The target was the FAS1 domain of MPB83, a cell surface glycolipoprotein from Mycobacterium bovis. Its binding site was formed mostly by loops, where acidic, polar and hydrophobic side chains faced a helical minibinder of 82 residues. All structures and outcomes described here were computed, and none was tested experimentally.

Target sequence: QDPVATAASNNPMLSTLTSALSGKLNPDVNLVDTLNGGEYTVFAPTNAAFDKLPAATIDQLKTDAKLLSSILTYHVIAGQASPSRIDGTHQTLQGADLTVIGARDDLMVNNAGLVCGGVHTANATVYMIDTVL

Starting binder sequence: DLRMQYDVAKRLAKERGVSKPALQELIRAAYNVAEEVKTKGLPPTIEVRRKLMIKYLKQSGLSESKQRTNVEIYVEMLRELQ

Folding the sequences together gives this model.
């Protein structure tokens, strides 16, 4: 069973996220060791979710390492949370809170809808979402 | 409270036969309304929230008919939670 960054790299719907995490989007930002080295819940925006961002925003992430790191760590919560336990307000690794509301196929993370959830990796539970948080 | 809004909106949507995707767009827009009211310090009145809901639902990809239905549900929800 693969650690979370490796599992994400094998999912074609998460190729933009994988590039952002691994230094391919911005060489100054590589979170692979961080995300593989602990127990986490990860809200993983799909490629379609990233496509909703303005092109100027994507260009900014290529050079603004602090912004990219802040965005990426906002998608991560310490500890693994199953669908039955993810509901509620959670502090992210970035520091700010996010809110998970709903159950089953109508789960919302802030304004993001669930695409696919509760995918287990070696060290993390992954929820694929339709919007960058 | 977004949890209370969710519970009431879900019930009202079910009563009107509103689809799950349309309800999802209502909840997405309600989150955005709450955030804008908070960050801009806007009065949290039903009228202000209704205008913001209309704005966010235009971004949703829903038909105009479904947008109108969602606005009606949102206003009814707010009145119930007063």

In helix 1 of the starting binder, Arg3 formed a salt bridge with target Asp87 and lay against Ile101, while Tyr6 rested on target Ile101 and Gly102. In helix 2, Gln24 touched target Met108, Tyr31 hydrogen-bonded to target Asn110, and Asn32 to target Asn111. Binder Arg28 reached target Met108, Asn111, Asp130 and Thr131, close to Lys52.

The first step, Q24R, was predicted to strengthen binding. Binder Gln24 had only leaned on target Met108. Arg24 kept that contact, reached Gly113 and hydrogen-bonded to the backbone of target Asp105 and Leu114. Loops often leave backbone carbonyls exposed, and the longer reach and multiple donors of arginine probably suited them. Q24R was carried forward.

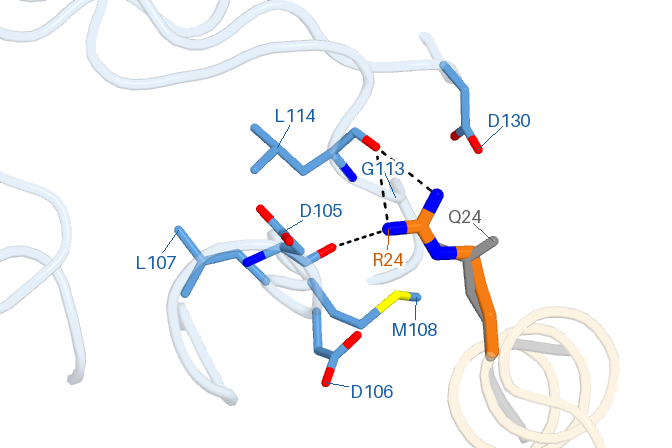
Q24R, with the old side chain in gray, the new one in orange and target residues, including Asp105, Met108, Gly113 and Leu114, in blue. The close-ups each come from a single predicted structure, whose polar contacts are dashed; the text follows the consensus of the predictions, so the two can differ.

With R28H+Y31N, the second step ranked far worse than the best design so far. Binder Arg28 had paired with target Asp130 and hydrogen-bonded to Thr131 and the Asn111 backbone, while binder Tyr31 had covered target Asn110 and Asn111. The mutant could not be placed reliably on the target. Shorter side chains may have fallen short of these partners, but the two effects could not be separated.

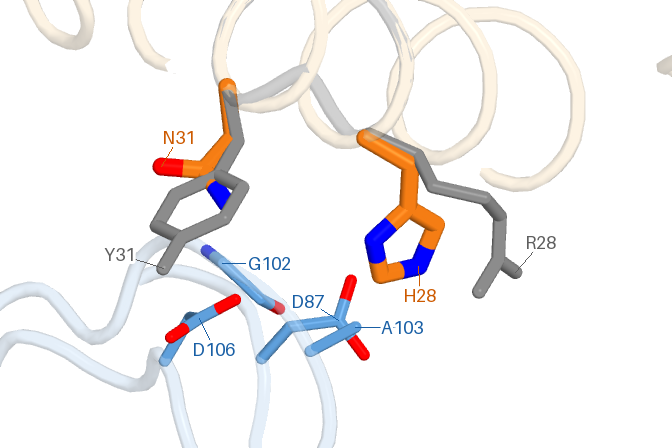
R28H+Y31N, with the old binder laid onto the new pose, near target Asp87, Gly102, Ala103 and Asp106.

In the third step, Y31Q+N32S, predicted affinity decreased sharply. Binder Tyr31 and Asn32 had hydrogen-bonded to target Asn110 and Asn111, respectively, and no dependable binding mode emerged without them. Glutamine and serine can also form hydrogen bonds, so polarity alone was apparently insufficient.

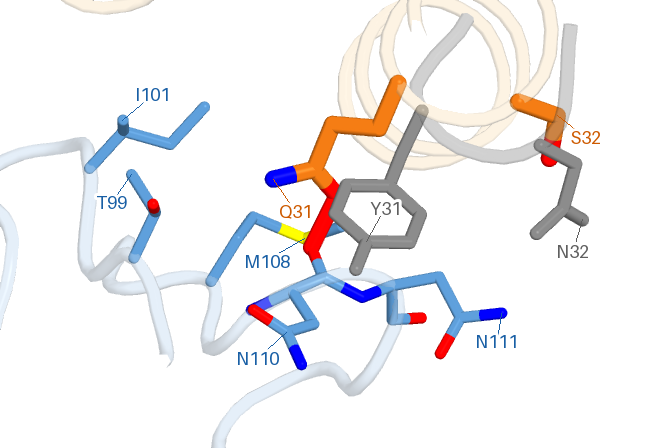
Y31Q+N32S beside target Ile101, Met108, Asn110 and Asn111.

Y6G+Y31S, the fourth step, was predicted to weaken binding greatly. It removed the binder rings that had rested on target Ile101 and Gly102 and on Asn110 and Asn111, and the binder's position became uncertain. Lost contact surface was a plausible cause, and glycine may also have destabilized helix 1.

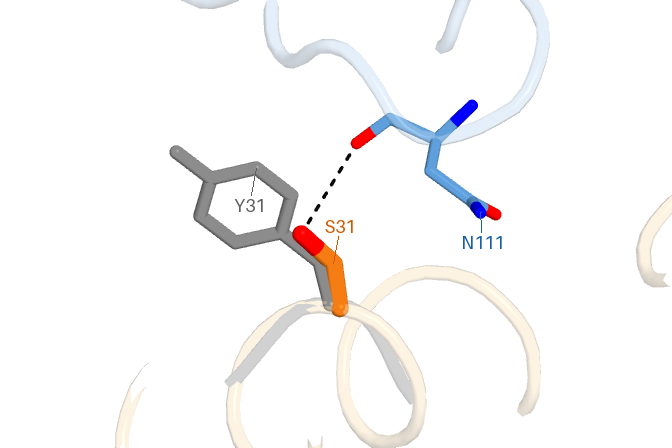
Y31S near target Asn111, with the old binder superimposed on the new pose.

The fifth step combined R24Q+E64P and ranked worse. Back as glutamine, binder residue 24 lost its hydrogen bonds to the target backbone and touched only Met108. Binder residue 64, in helix 4, had no lasting target contact in either form. The result was consistent with undoing the first step, although a proline within a helix could have added a cost.

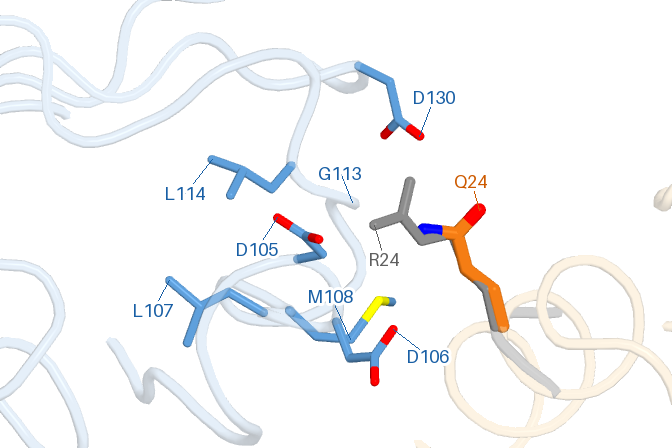
R24Q among target Asp105, Met108, Gly113 and Leu114.

After E15Q+R24K in the sixth step, predicted affinity decreased slightly. Binder Lys24 still lay against target Met108 and Gly113, but exchanged the backbone hydrogen bonds for a salt bridge with Asp130. Binder position 15 stayed out of the interface. A long, positive side chain thus seemed to preserve much of the benefit, but Arg24 was retained.

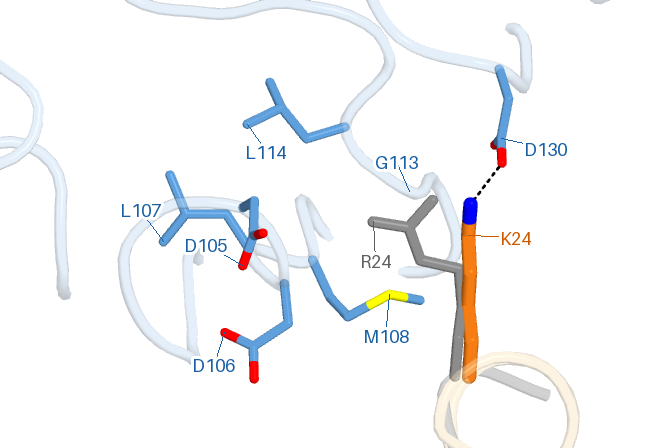
R24K with target Asp105, Met108, Gly113, Leu114 and Asp130.

The seventh step, I27L+K51E, ranked far better. Binder residue 27 contacted target Met108 both before and after, and residue 51, in helix 3, had no persistent target partner. Elsewhere, binder Tyr6 traded target Gly102 for Met108, Lys10 met target Asp106, and Lys20 formed a salt bridge with target Asp105. Leucine favors helices more than the β-branched isoleucine does and may have seated helix 2 better, but the contacts at the mutated positions did not explain the gain. Neither mutation was tested alone, and both were kept.

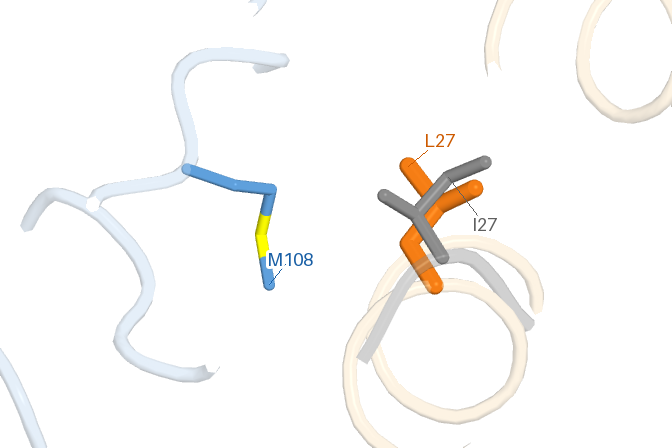
I27L next to target Met108.

Y31L alone, in the eighth step, produced a large decrease in predicted affinity. Binder Tyr31 had hydrogen-bonded to target Asn110 and lain across Asn110 and Asn111, whereas the leucine variant found no well-defined placement. This isolated the importance of position 31 and suggested that hydrophobic bulk could not replace the flat ring, its hydroxyl, or both.

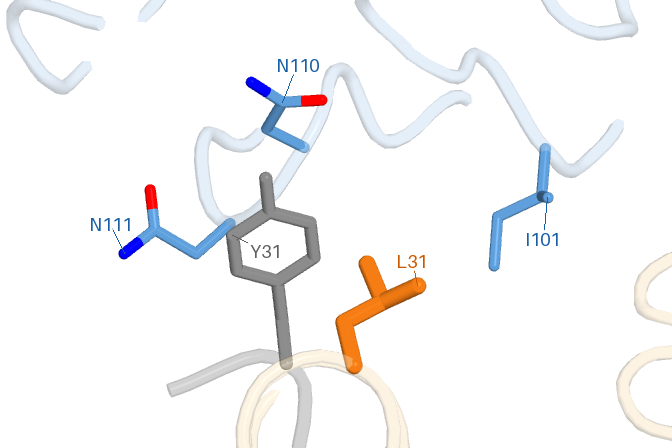
Y31L with target Ile101, Asn110 and Asn111.

The ninth step, D7L+P21A, left predicted affinity about unchanged. Neither binder position engaged the target steadily, before or after. Binder Tyr6 moved from target Met108 to Gly102 and Asp106, hydrogen-bonding to the latter, while Arg3 lost its packing with target Ile101 and Lys10 with target Asp106. These shifts may have offset one another, and the pair was not adopted.

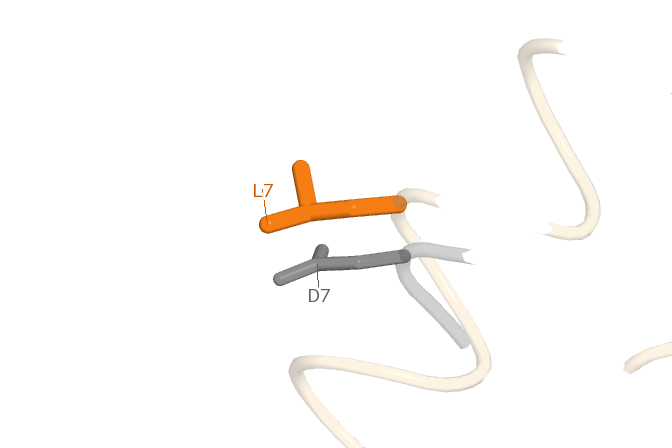
D7L, with no target residue near enough to be drawn.

R28K, the tenth step, was predicted to weaken binding. Binder Lys28 kept the salt bridge with target Asp130 and the hydrogen bond to Thr131, and remained near the like-charged Lys52. It still touched Asn111 but no longer bonded to its backbone. Binder Tyr6 and Lys10 also rearranged around target Asp106, and Arg3 left target Ile101. Since charge was conserved, the broad guanidinium group, able to serve several acceptors at once, probably made the difference.

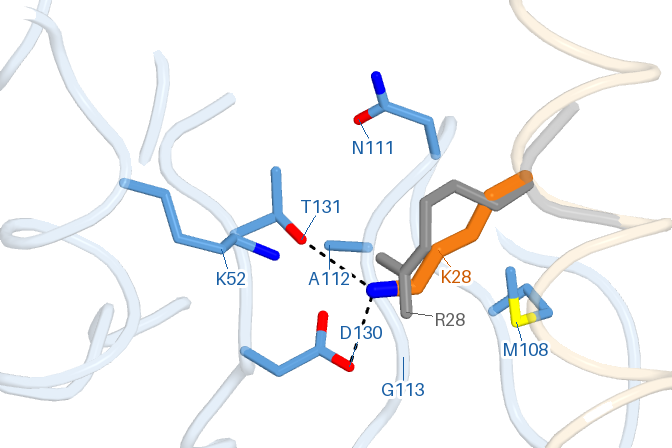
R28K amid target Lys52, Asn111, Asp130 and Thr131.

The eleventh step introduced R28N+Y31Q and ranked far worse. Neutral amides replaced the binder arginine that had paired with target Asp130 and the ring that had covered Asn110 and Asn111. The modelled complex was too uncertain to assign new contacts, as with the earlier replacement of both residues.

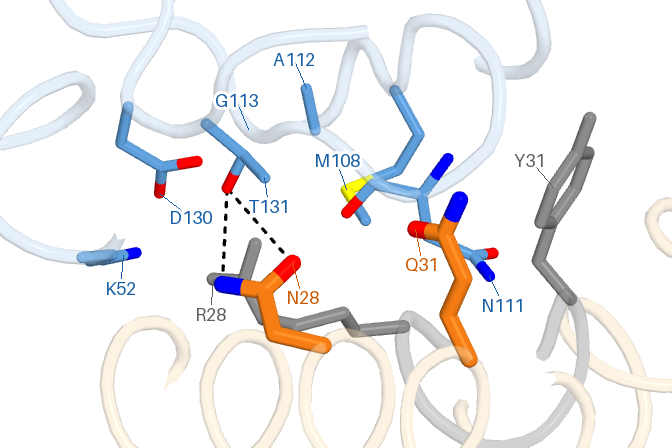
R28N+Y31Q near target Lys52, Met108, Asn111, Asp130 and Thr131.

For Y6V+R28H, the twelfth step, predicted affinity decreased steeply. Binder Tyr6 had lain on target Ile101 and Met108, and Arg28 had linked target Asn111, Asp130 and Thr131. No reliable arrangement remained, so Tyr31 apparently could not hold the interface when both were shortened.

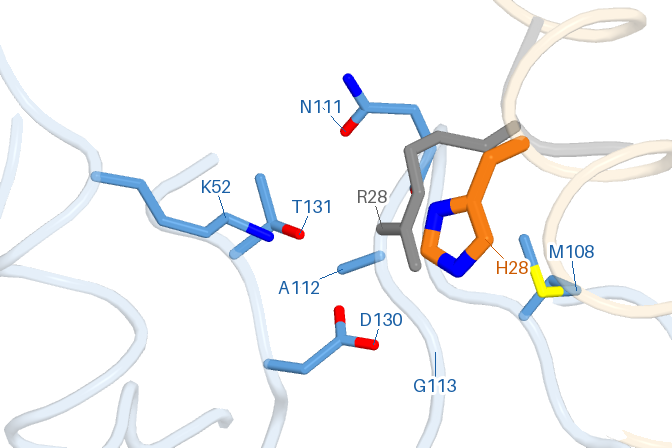
R28H with target Lys52, Asn111, Asp130 and Thr131.

Y31S+N32Q, in the thirteenth step, ranked far worse. The original binder pair had hydrogen-bonded to target Asn110 and Asn111, and the mutant could not be positioned with confidence. Keeping an amide at position 32 did not rescue a design that lacked Tyr31.

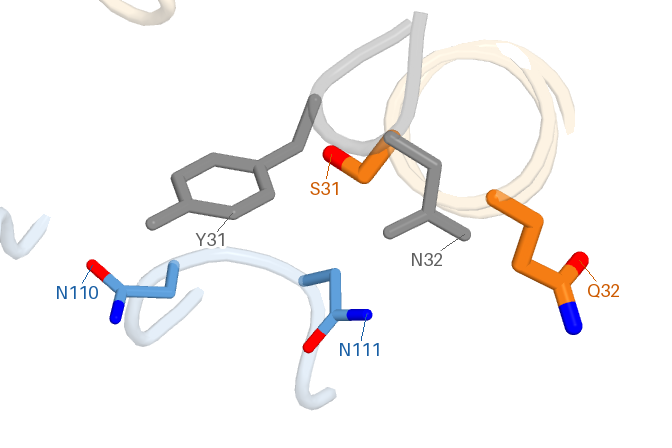
Y31S+N32Q beside target Asn110 and Asn111.

The fourteenth step, S60T, ranked about the same as the best design so far. Neither serine nor threonine at this helix 3 position of the binder held a contact with the target, which fitted a neutral result. Ser60 was retained.

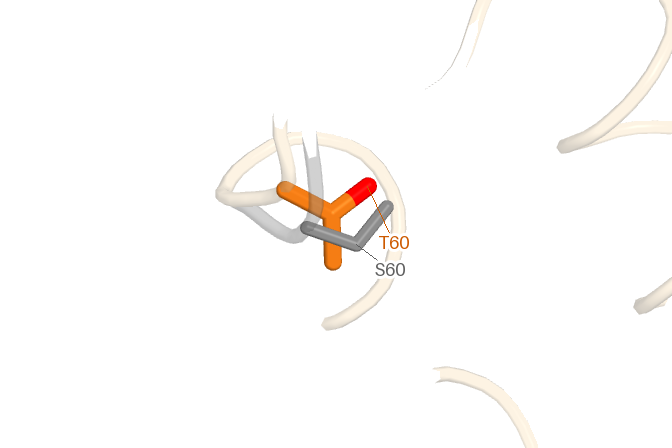
S60T, with no target residue within drawing distance.

With A9N+P21A in the fifteenth step, predicted affinity increased. Neither binder position, in helices 1 and 2 respectively, made a stable target contact before or after. However, binder Tyr6 left target Met108 for Gly102 and hydrogen-bonded to the Asp106 backbone, and binder Lys10 gained a salt bridge with Asp106. The effect was presumably indirect, through the seating of the helices against this loop. P21A had also appeared in the neutral ninth step, but neither mutation was isolated, and both were carried forward.

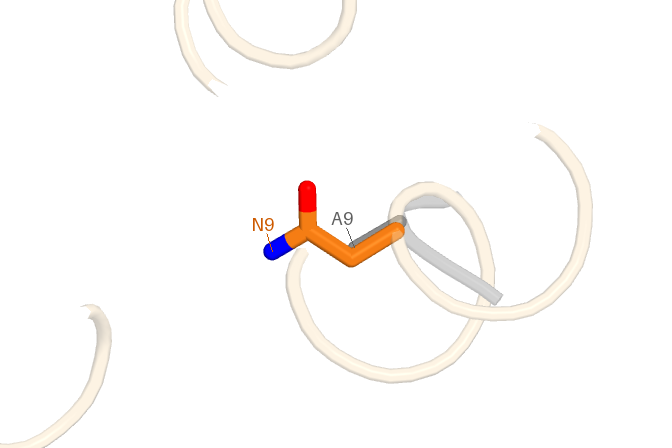
A9N, with no target residue close enough to show.

The sixteenth step, R3N+R24N, was predicted to weaken binding greatly. Binder Asn3 lost the salt bridge with target Asp87 and only grazed Ile101. Binder Arg24 had by then combined its backbone hydrogen bonds and Gly113 contact with a salt bridge to target Asp130, whereas Asn24 offered just a hydrogen bond to Asp130. New contacts from binder Leu2 to target Ile101 and from Lys20 to the target Asp105 backbone seemingly could not offset the lost charge and reach.

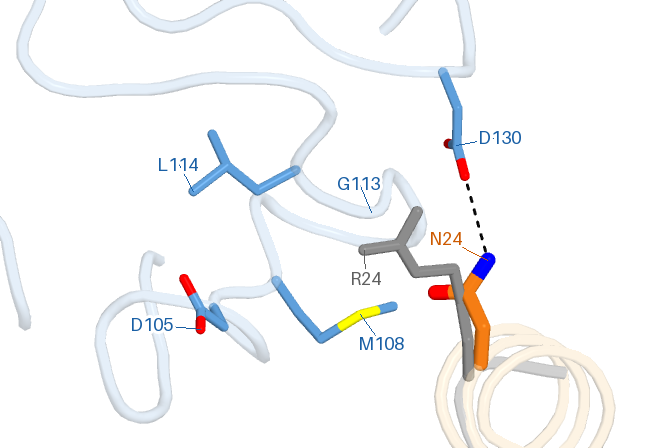
R24N among target Asp105, Met108, Gly113, Leu114 and Asp130.

In the seventeenth step, R3I ranked worse. Binder Ile3 preserved the contact with target Ile101 but could not pair with Asp87. The charged tip of Arg3 therefore appeared to contribute beyond the packing of its aliphatic stem.

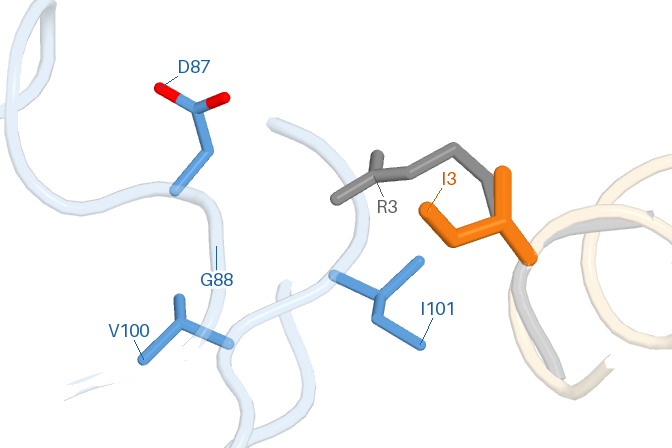
R3I with target Asp87, Gly88, Val100 and Ile101.

The best design overall came from the fifteenth step and carried A9N+P21A+Q24R+I27L+K51E. It ranked far better than the starting binder, and its interface was predicted with confidence.

Final binder sequence: DLRMQYDVNKRLAKERGVSKAALRELLRAAYNVAEEVKTKGLPPTIEVRRELMIKYLKQSGLSESKQRTNVEIYVEMLRELQ

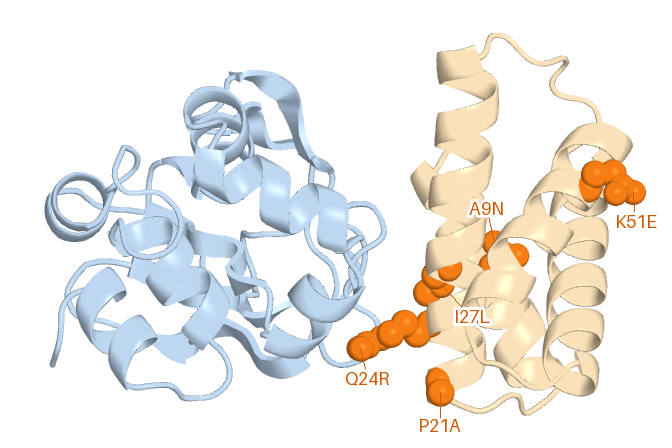
The whole final complex, with the target in pale blue, the binder in pale orange and the side chains that differ from the start as orange spheres.

Overall, the predictions favored a binder that met the target's acidic loops with long, positive side chains on helices 1 and 2. Arginine was preferred at binder position 3 for target Asp87, at 24 for Asp130 and the backbone of Asp105 and Leu114, and at 28 for Asn111, Asp130 and Thr131. Binder Lys10 and Lys20 paired with target Asp106 and Asp105. Tyrosine was strongly favored at binder position 31, over target Asn110 and Asn111, as every variant lacking it ranked far worse. The best model also placed binder Tyr6 on target Ile101 and Gly102, Leu27 on target Met108 and Asn32 on target Asn111, although none of these was varied alone. The predictions argued against replacing Tyr31 with aliphatic or smaller polar residues and against shortening or neutralizing the interface arginines, with even lysine falling short at position 28.